The target is a bacterial dodecin domain-containing protein.

Target sequence: MVEKTIDLIGSSSTSIEDAVSLAVARAAVTISGIYHVELSDISAVVEDGLVSRWKVKIKATFPVKDRVHE

Starting antibody Fv, numbered sequentially along each chain: VH: EVQLVQSGAEVKKPGASVKVSCKASGYSFDPDYFHWVRQAPGQGLEWIGGIIEFDGETKYRQKFQGRVTMTADTSTSTVYMELSSLRSEDTAVYYCARPPDGDVIIVDRIRLAVWGQGTLVTVSS VL: DVQVTQSPSSLSASVGDRVTITCRSSQSLDDSYLGLLFSWYLHKPGKAPQLLIYEASTRASGVPDRFSGSGSGTDFTLTISSLQPEDFATYYCMQTLEGLATFGQGTKVEIK

Modelled complex:
């Protein structure tokens, strides 16, 4: 099994979990088999003392298809 | 929508440095990945590199490695490109650009949908 | 580095003409997971560049139907089906293999 990793940046006004889920869902439109993500950076935009947006950088991992007879 | 507003024209001597700013104005709730592209007189477009605004991670074209530094100030939605050891060949219009608005950026897809107005940098003796 | 070469360097055409610009990459730009890492830009003197086509064939928002892109692998084509006076510009292809962008040298389109 050969694996590939891509970098994604997601954001959400709701939560860190939602930002991650949106990023994975968007990538999954064209990339099948994403089975692991690693959060490498997390930050928040703060307005008037309140978190207004979460931003995440993630690395998504998926299997690369073999070219031989598949 | 979001607009990118760049700093004004600069005149520099060879060996100096220049720092160009690019500020996003308007509403942006989405992640930003800013890129810098230049065009010297009579030449084509040349990609310099890019910076992920919120964590400061950069990627530079090898030609500029060691002379270019990109930084970001997330509090003001502003990115900077500094080019050092200037030569006359660095005379160009410098543009910043970013992907279209959206809640997800796939970093390995470069899509330069929104552009700043350009900053003329002139390097002359 | 991946090289991209445009042809022709310049052309002159009349309003209503069909115009074709080609771009050849030194490496395949097909990515099984990211799609075609190839795009077209328009640049007019005194203005910022404008994205026309991304992923080789998808028109960017607001780009008229007369612009179309095609190709895969190493060979890509931009077609303007009916040239208009506002289409005077220099056109650039761009590849983004491995997250690094390289523009072609440009094709200047002049209207008679």
């Amino acid at each position: 099994m050969v694996e590939k990793t891509i970098d994604l940046i997601g954001s959400s006004s709701t939560s860190i979990e939602d930002a991650v889920s949106l990023a994975v869902a968007r990538a999954a439109v064209t990339i099948s088999g994403i089975y692991h993500v690693e959060l490498s950076d997390i930050s928040a935009v703060v307005e008037d003392g309140l978190v207004s947006r979460w931003k995440v950088k993630i690395k998504a991992t998926f299997p690369v298809k073999d070219r031989v007879h598949e | 929508e979001v607009q990118l507003v760049q700093s004004g024209a600069e005149v520099k001597k060879p060996g100096a440095s220049v720092k160009v700013s690019c500020k996003a104005s308007g509403y942006s709730f989405d992640p930003d990945y800013f890129h810098w592209v230049r065009q010297a007189p009579g030449q084509g477009l040349e990609w310099i590199g890019g910076i992920i605004e919120f964590d400061g991670e950069t990627k530079y074209r090898q030609k500029f490695q060691g002379r270019v530094t990109m930084t970001a100030d997330t509090s003001t939605s502003t990115v900077y490109m500094e080019l050092s050891s200037l030569r006359s060949e660095d005379t160009a219009v410098y543009y910043c650009a970013r992907p279209p608005d959206g809640d997800v950026i796939i970093v390995d897809r470069i899509r330069l949908a929104v552009w700043g107005q350009g900053t003329l940098v002139t390097v002359s003796s | 580095d991946v090289q991209v070469t445009q042809s022709p360097s310049s052309l002159s055409a009349s309003v209503g003409d069909r115009v074709t610009i080609t771009c050849r990459s030194s490496q395949s730009l097909d990515d099984s997971y990211l799609g075609l890492l190839f795009s077209w830009y328009l640049h007019k003197p005194g203005k910022a560049p404008q994205l026309l086509i991304y992923e080789a064939s998808t028109r960017a928002s607001g780009v008229p139907d007369r612009f179309s892109g095609s190709g895969s692998g190493t060979d890509f084509t931009l077609t303007i089906s009916s040239l208009q006076p506002e289409d005077f510009a220099t056109y650039y292809c761009m590849q983004t293999l491995e997250g690094l962008a390289t523009f072609g040298q440009g094709t200047k389109v002049e209207i008679k």

All structures and effects described here are computed predictions, without experimental confirmation.

The first trial applies heavy-chain F54W+V104F+D108Y, which is predicted to be harmful for binding. Beforehand, F54 lies against target I9, D41 and K55 to K57, V104 rests on target helix residues L22, A23 and R26, and D108 grazes target I6 and D7. The variant cannot be placed reliably. The larger rings may crowd these sites, although no single swap can be blamed. The starting design remains the template, the best design so far, on which each trial builds.

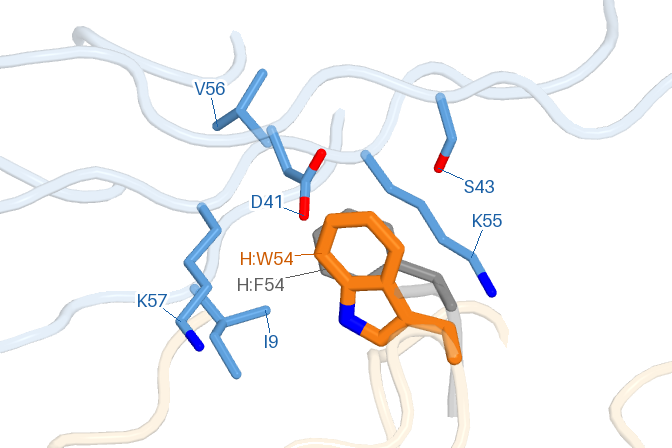
Heavy-chain F54W near target I9, D41, K55 and K57, with the old side chain gray, the new one orange and target residues blue. These views use one predicted model apiece and draw its polar contacts as dashes; the description keeps to bonds found in a majority of the models.

The binder bearing heavy-chain D55E is expected to stick to the target worse than the template. D55, in CDR-H2, forms a salt bridge with target K57 but sits close to the like-charged target D41. The variant has no dependable modelled pose, so it is only an inference that a longer acid fits poorly beside D41.

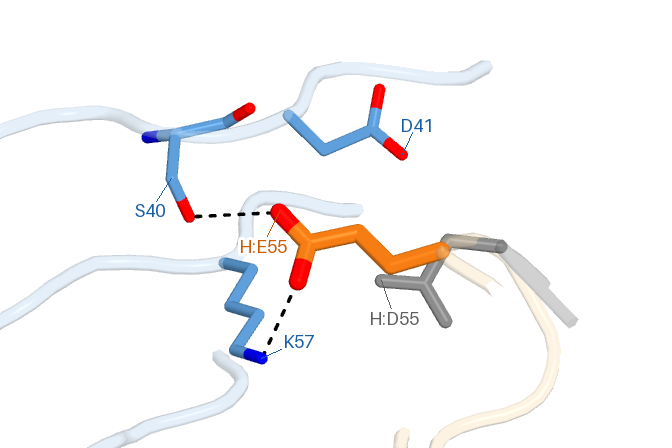
Heavy-chain D55E near target S40, D41 and K57.

In our computational screen, light-chain G99R is predicted to strengthen binding. The CDR-L3 glycine makes no lasting contact, whereas arginine reaches target D7 and forms a salt bridge, the likely source of the gain. Heavy-chain D108 also settles against target I6 and hydrogen bonds to the D7 backbone, while heavy-chain I105 loses its packing against target I9. The swap enters the template.

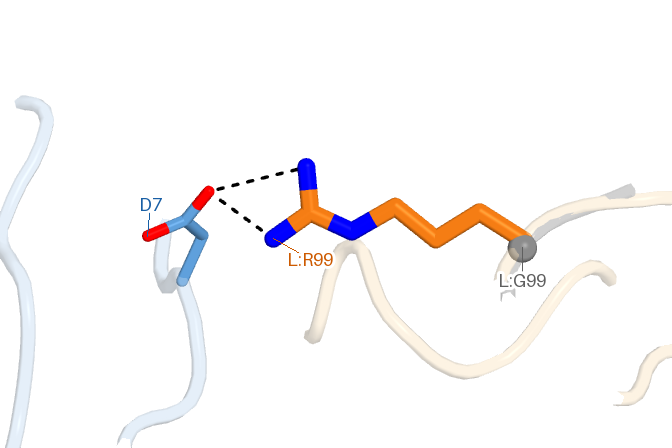
Light-chain G99R near target D7.

The heavy-chain D108E variant is modelled to bind about as tightly as the template. Glutamate at this CDR-H3 position keeps the contact with target I6 and the hydrogen bond to the target D7 backbone, but brings its charge near that of D7. The extra length offers no evident advantage, and aspartate stays.

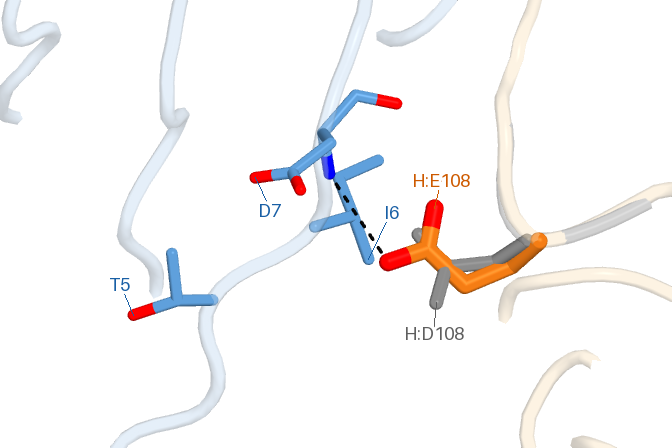
Heavy-chain D108E near target T5, I6 and D7.

For binding to the target, heavy-chain I52W+V104I together with light-chain R99Y is predicted to be very harmful. In the template, I52 touches target I9, V104 sits on the target helix and R99 pairs with target D7. No trustworthy pose emerges for the variant. Tyrosine cannot keep the salt bridge, and the other swaps add bulk at occupied sites, but their effects cannot be separated.

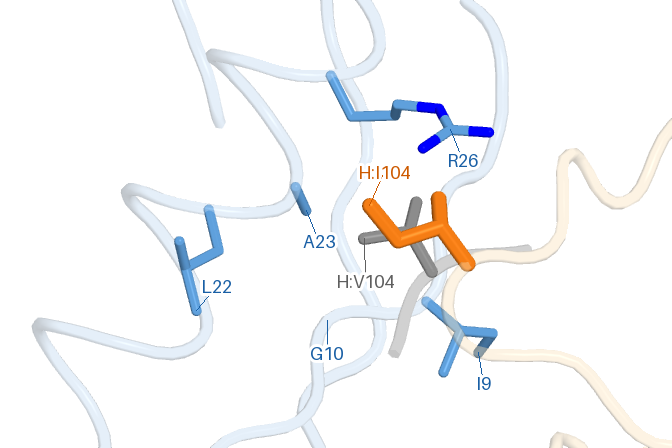
Heavy-chain V104I near target L22, A23 and R26.

The binder bearing heavy-chain D30P is expected to stick about as well as the template. D30, in CDR-H1, only brushes target S11 and K55 here, while proline leans against target R53 and K55. Heavy-chain F29 loses contact with target E47, and heavy-chain D103 loses a backbone hydrogen bond to target S11. These changes may cancel, and the swap is not kept.

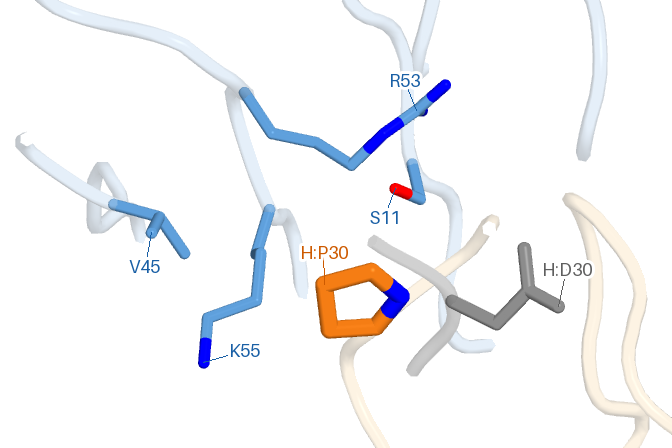
Heavy-chain D30P near target S11, R53 and K55.

Light-chain R99L is predicted to weaken binding. Leucine gives up the salt bridge to target D7 and finds no stable contact instead, while heavy-chain F29 and I52 part from target E47 and I9, respectively. Since both glycine and leucine fare worse than arginine, this position appears to need a positive charge that can reach D7.

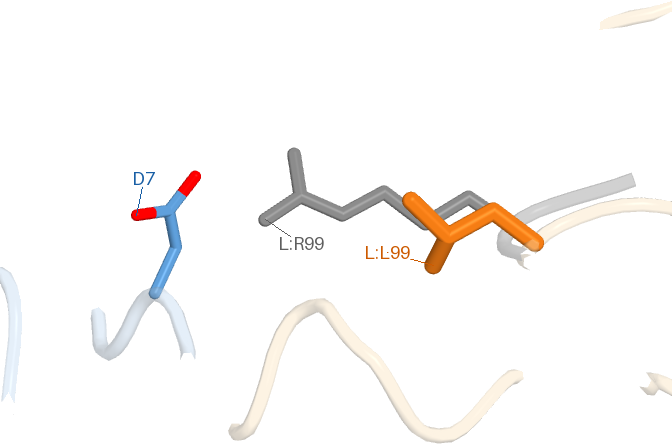
Light-chain R99L near target D7.

The light-chain S32F variant is computed to bind about as tightly as the template. The CDR-L1 serine only skims target T30, and phenylalanine makes no persistent contact. The ring apparently finds no surface to cover, so the template is unchanged.

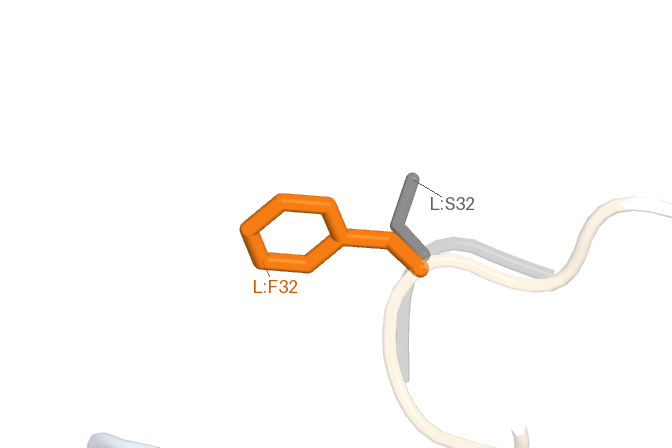
Light-chain S32F, with no target residue close enough to be drawn.

For binding to the target, heavy-chain R111Q together with light-chain L29F+S32I is predicted to be highly beneficial. Neither R111 nor L29 holds a regular contact beforehand. Afterwards, Q111 lightly touches target R26, light-chain F29 lies against target R67, and I32 has no consistent partner. Heavy-chain D30 gains a salt bridge with target R53, and heavy-chain V107 meets target L8. Against this, heavy-chain D108 nears the charge of target D7, and heavy-chain F29 and F54 lose some packing. Removing a positive charge near R26 could relieve repulsion, and an aromatic ring suits an arginine neighbour, but the trial isolates neither effect. All three swaps enter the template.

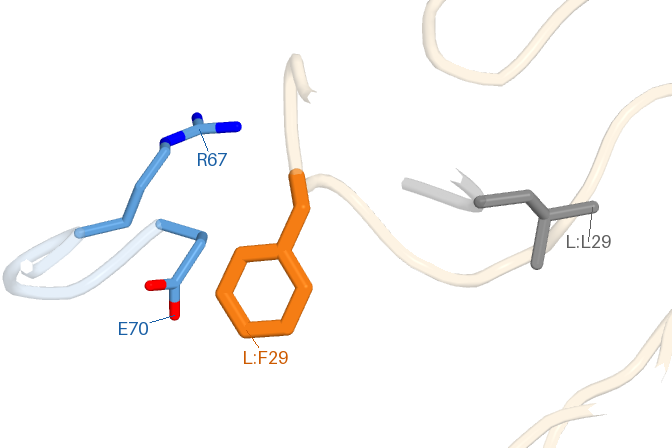
Light-chain L29F near target R67 and E70, with the old binder laid onto the new pose.

The binder bearing heavy-chain D55T is expected to stick better than the template. Threonine forfeits the salt bridge to target K57 but rests against target D41 without a like charge. Heavy-chain D30 gains a salt bridge with target K55, and heavy-chain I52 and F54 gain contact with target K57 and V56, respectively. Given the poorer result with glutamate, an acid here seems to cost more beside D41 than it earns from K57. Threonine is carried forward.

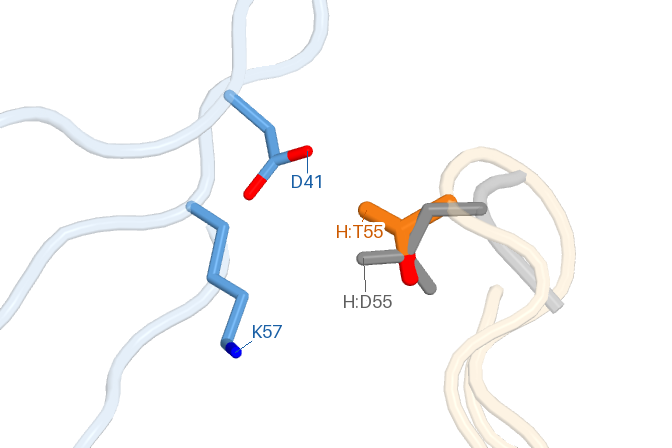
Heavy-chain D55T near target D41 and K57.

Tried again on this template, heavy-chain D108E is predicted to leave binding essentially unchanged. Glutamate preserves the contacts with target I6 and the D7 backbone, this time avoiding the charge of D7, and heavy-chain T55 gains contact with target K57. Possibly offsetting this, heavy-chain D30 loses its salt bridge to target K55, while heavy-chain V107 and R109 slip from target L8 and I31, respectively. Aspartate is retained.

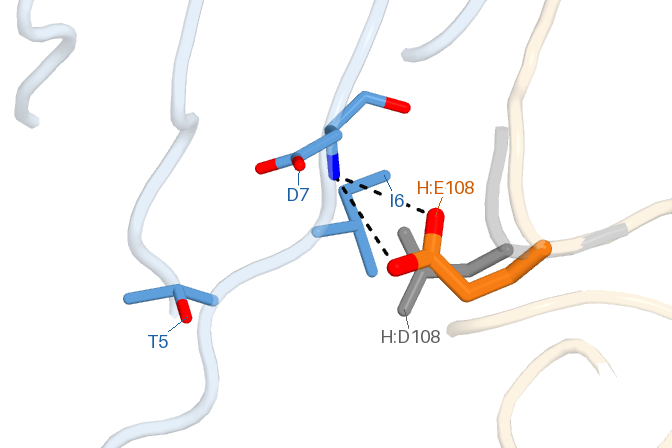
Heavy-chain D108E beside target T5, I6 and D7.

The light-chain L36V variant is modelled to bind about as tightly as the template. Leucine, in CDR-L1, touches target T30, and the shorter valine no longer does so reliably. That contact therefore seems to contribute little, and the swap is not adopted.

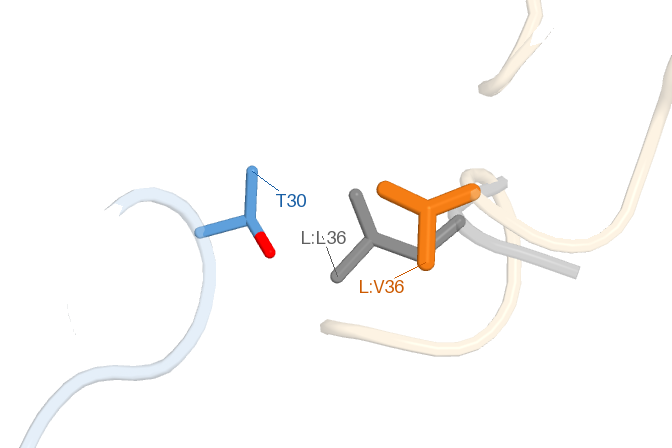
Light-chain L36V near target T30.

For binding to the target, heavy-chain D108F is predicted to be very harmful. Phenylalanine extends the packing from target I6 to L8 and I31 and still hydrogen bonds to target D7 through the backbone. However, neighbouring heavy-chain R109 loses its hydrogen bond to target T30 and its contact with I31. The ring may displace R109, and since glutamate also loses the I31 contact without penalty, the hydrogen bond is the likelier cost.

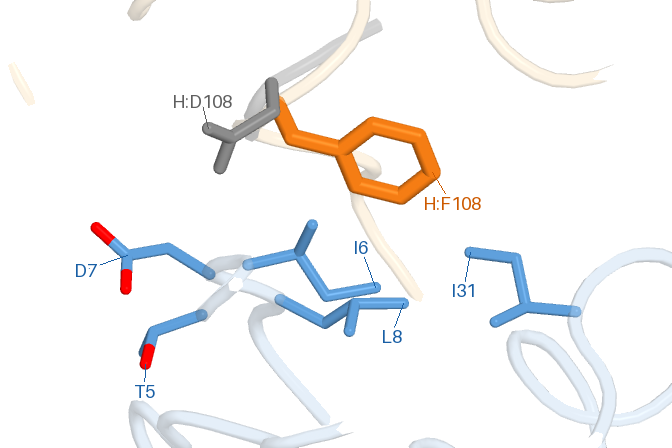
Heavy-chain D108F near target I6, D7, L8 and I31.

The binder bearing heavy-chain D103T is expected to stick about as well as the template. Both residues pair with target S11 backbone to backbone, which probably explains why the side chain matters little at this CDR-H3 position. Light-chain Y33 gains contact with target V64 without evident benefit, and the template stands.

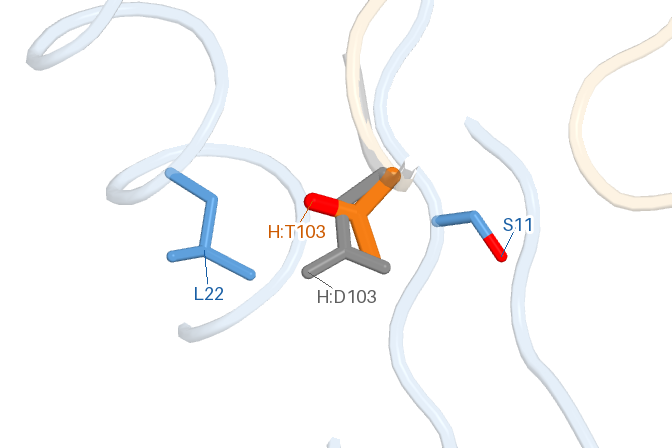
Heavy-chain D103T near target S11 and L22.

In the screen, light-chain G35S is predicted to leave binding much as it is. Neither residue engages the target steadily from this point in CDR-L1. A new contact between light-chain Y33 and target I31 makes no apparent difference, and glycine stays.

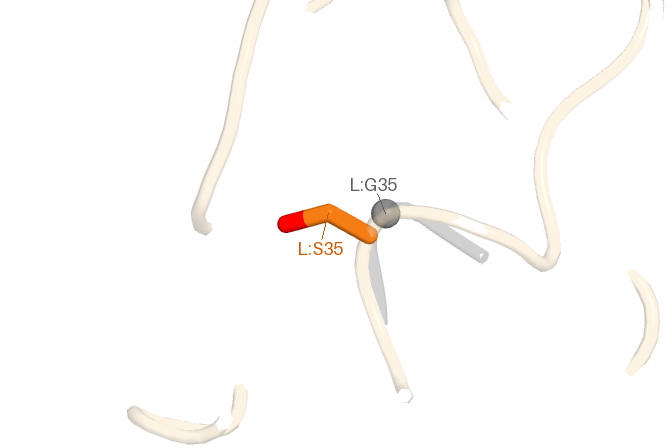
Light-chain G35S, with no target residue near enough to be shown.

The heavy-chain F54Q variant is computed to bind far less tightly than the template. The CDR-H2 phenylalanine covers target I9, K55, V56 and K57. Glutamine hydrogen bonds to target S43 but keeps only the K55 packing, while heavy-chain I52 loses target I9 and K57 and heavy-chain I105 loses its packing against I9. The ring probably holds together a hydrophobic cluster of I9 and the lysine carbon chains, which a polar contact cannot replace.

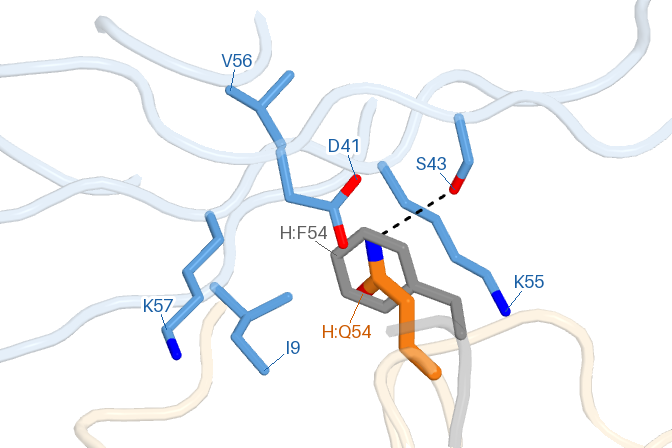
Heavy-chain F54Q near target I9, S43, K55, V56 and K57.

The best design overall carries heavy-chain D55T+R111Q and light-chain L29F+S32I+G99R. Its interface is modelled with confidence, and it is predicted to bind far better than the starting antibody.

Final sequence: VH: EVQLVQSGAEVKKPGASVKVSCKASGYSFDPDYFHWVRQAPGQGLEWIGGIIEFTGETKYRQKFQGRVTMTADTSTSTVYMELSSLRSEDTAVYYCARPPDGDVIIVDRIQLAVWGQGTLVTVSS VL: DVQVTQSPSSLSASVGDRVTITCRSSQSFDDIYLGLLFSWYLHKPGKAPQLLIYEASTRASGVPDRFSGSGSGTDFTLTISSLQPEDFATYYCMQTLERLATFGQGTKVEIK

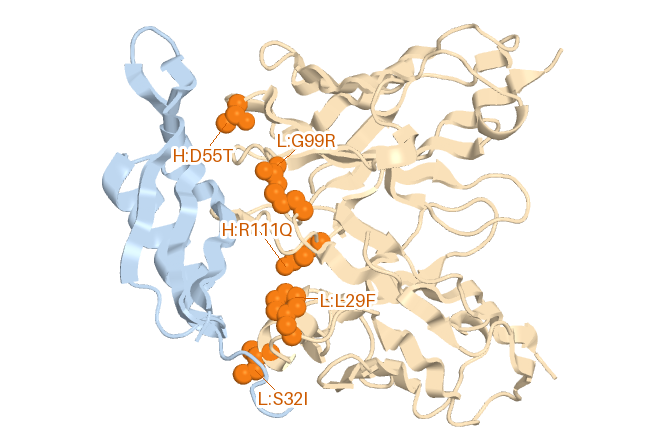
The whole final complex, with the target pale blue, the binder pale orange and side chains that differ from the start as orange spheres.

The predictions favor a binder whose CDR-H3 pairs with the target strand, through the backbones of heavy-chain D103, I105 and V107 and target S11, I9 and D7. Nonpolar side chains surround this pairing: heavy-chain V104 and I106 reach the target helix, while heavy-chain I52 and the aromatic F54 cover target I9 and K57. Charge is best matched locally, with arginine at light-chain 99 facing target D7 and a small neutral residue at heavy-chain 55 beside target D41. Heavy-chain 108 accepts either acid, leaving heavy-chain R109 free to hydrogen bond to target T30. Heavy-chain Q111 and light-chain F29 and I32 are supported only as a set, and the single swaps tried at heavy-chain 30 and 103 and light-chain 32, 35 and 36 matter little. The predictions disfavor a polar replacement for heavy-chain F54, a longer acid at heavy-chain 55, a ring at heavy-chain 108, loss of light-chain R99, and enlarging several contact residues at once.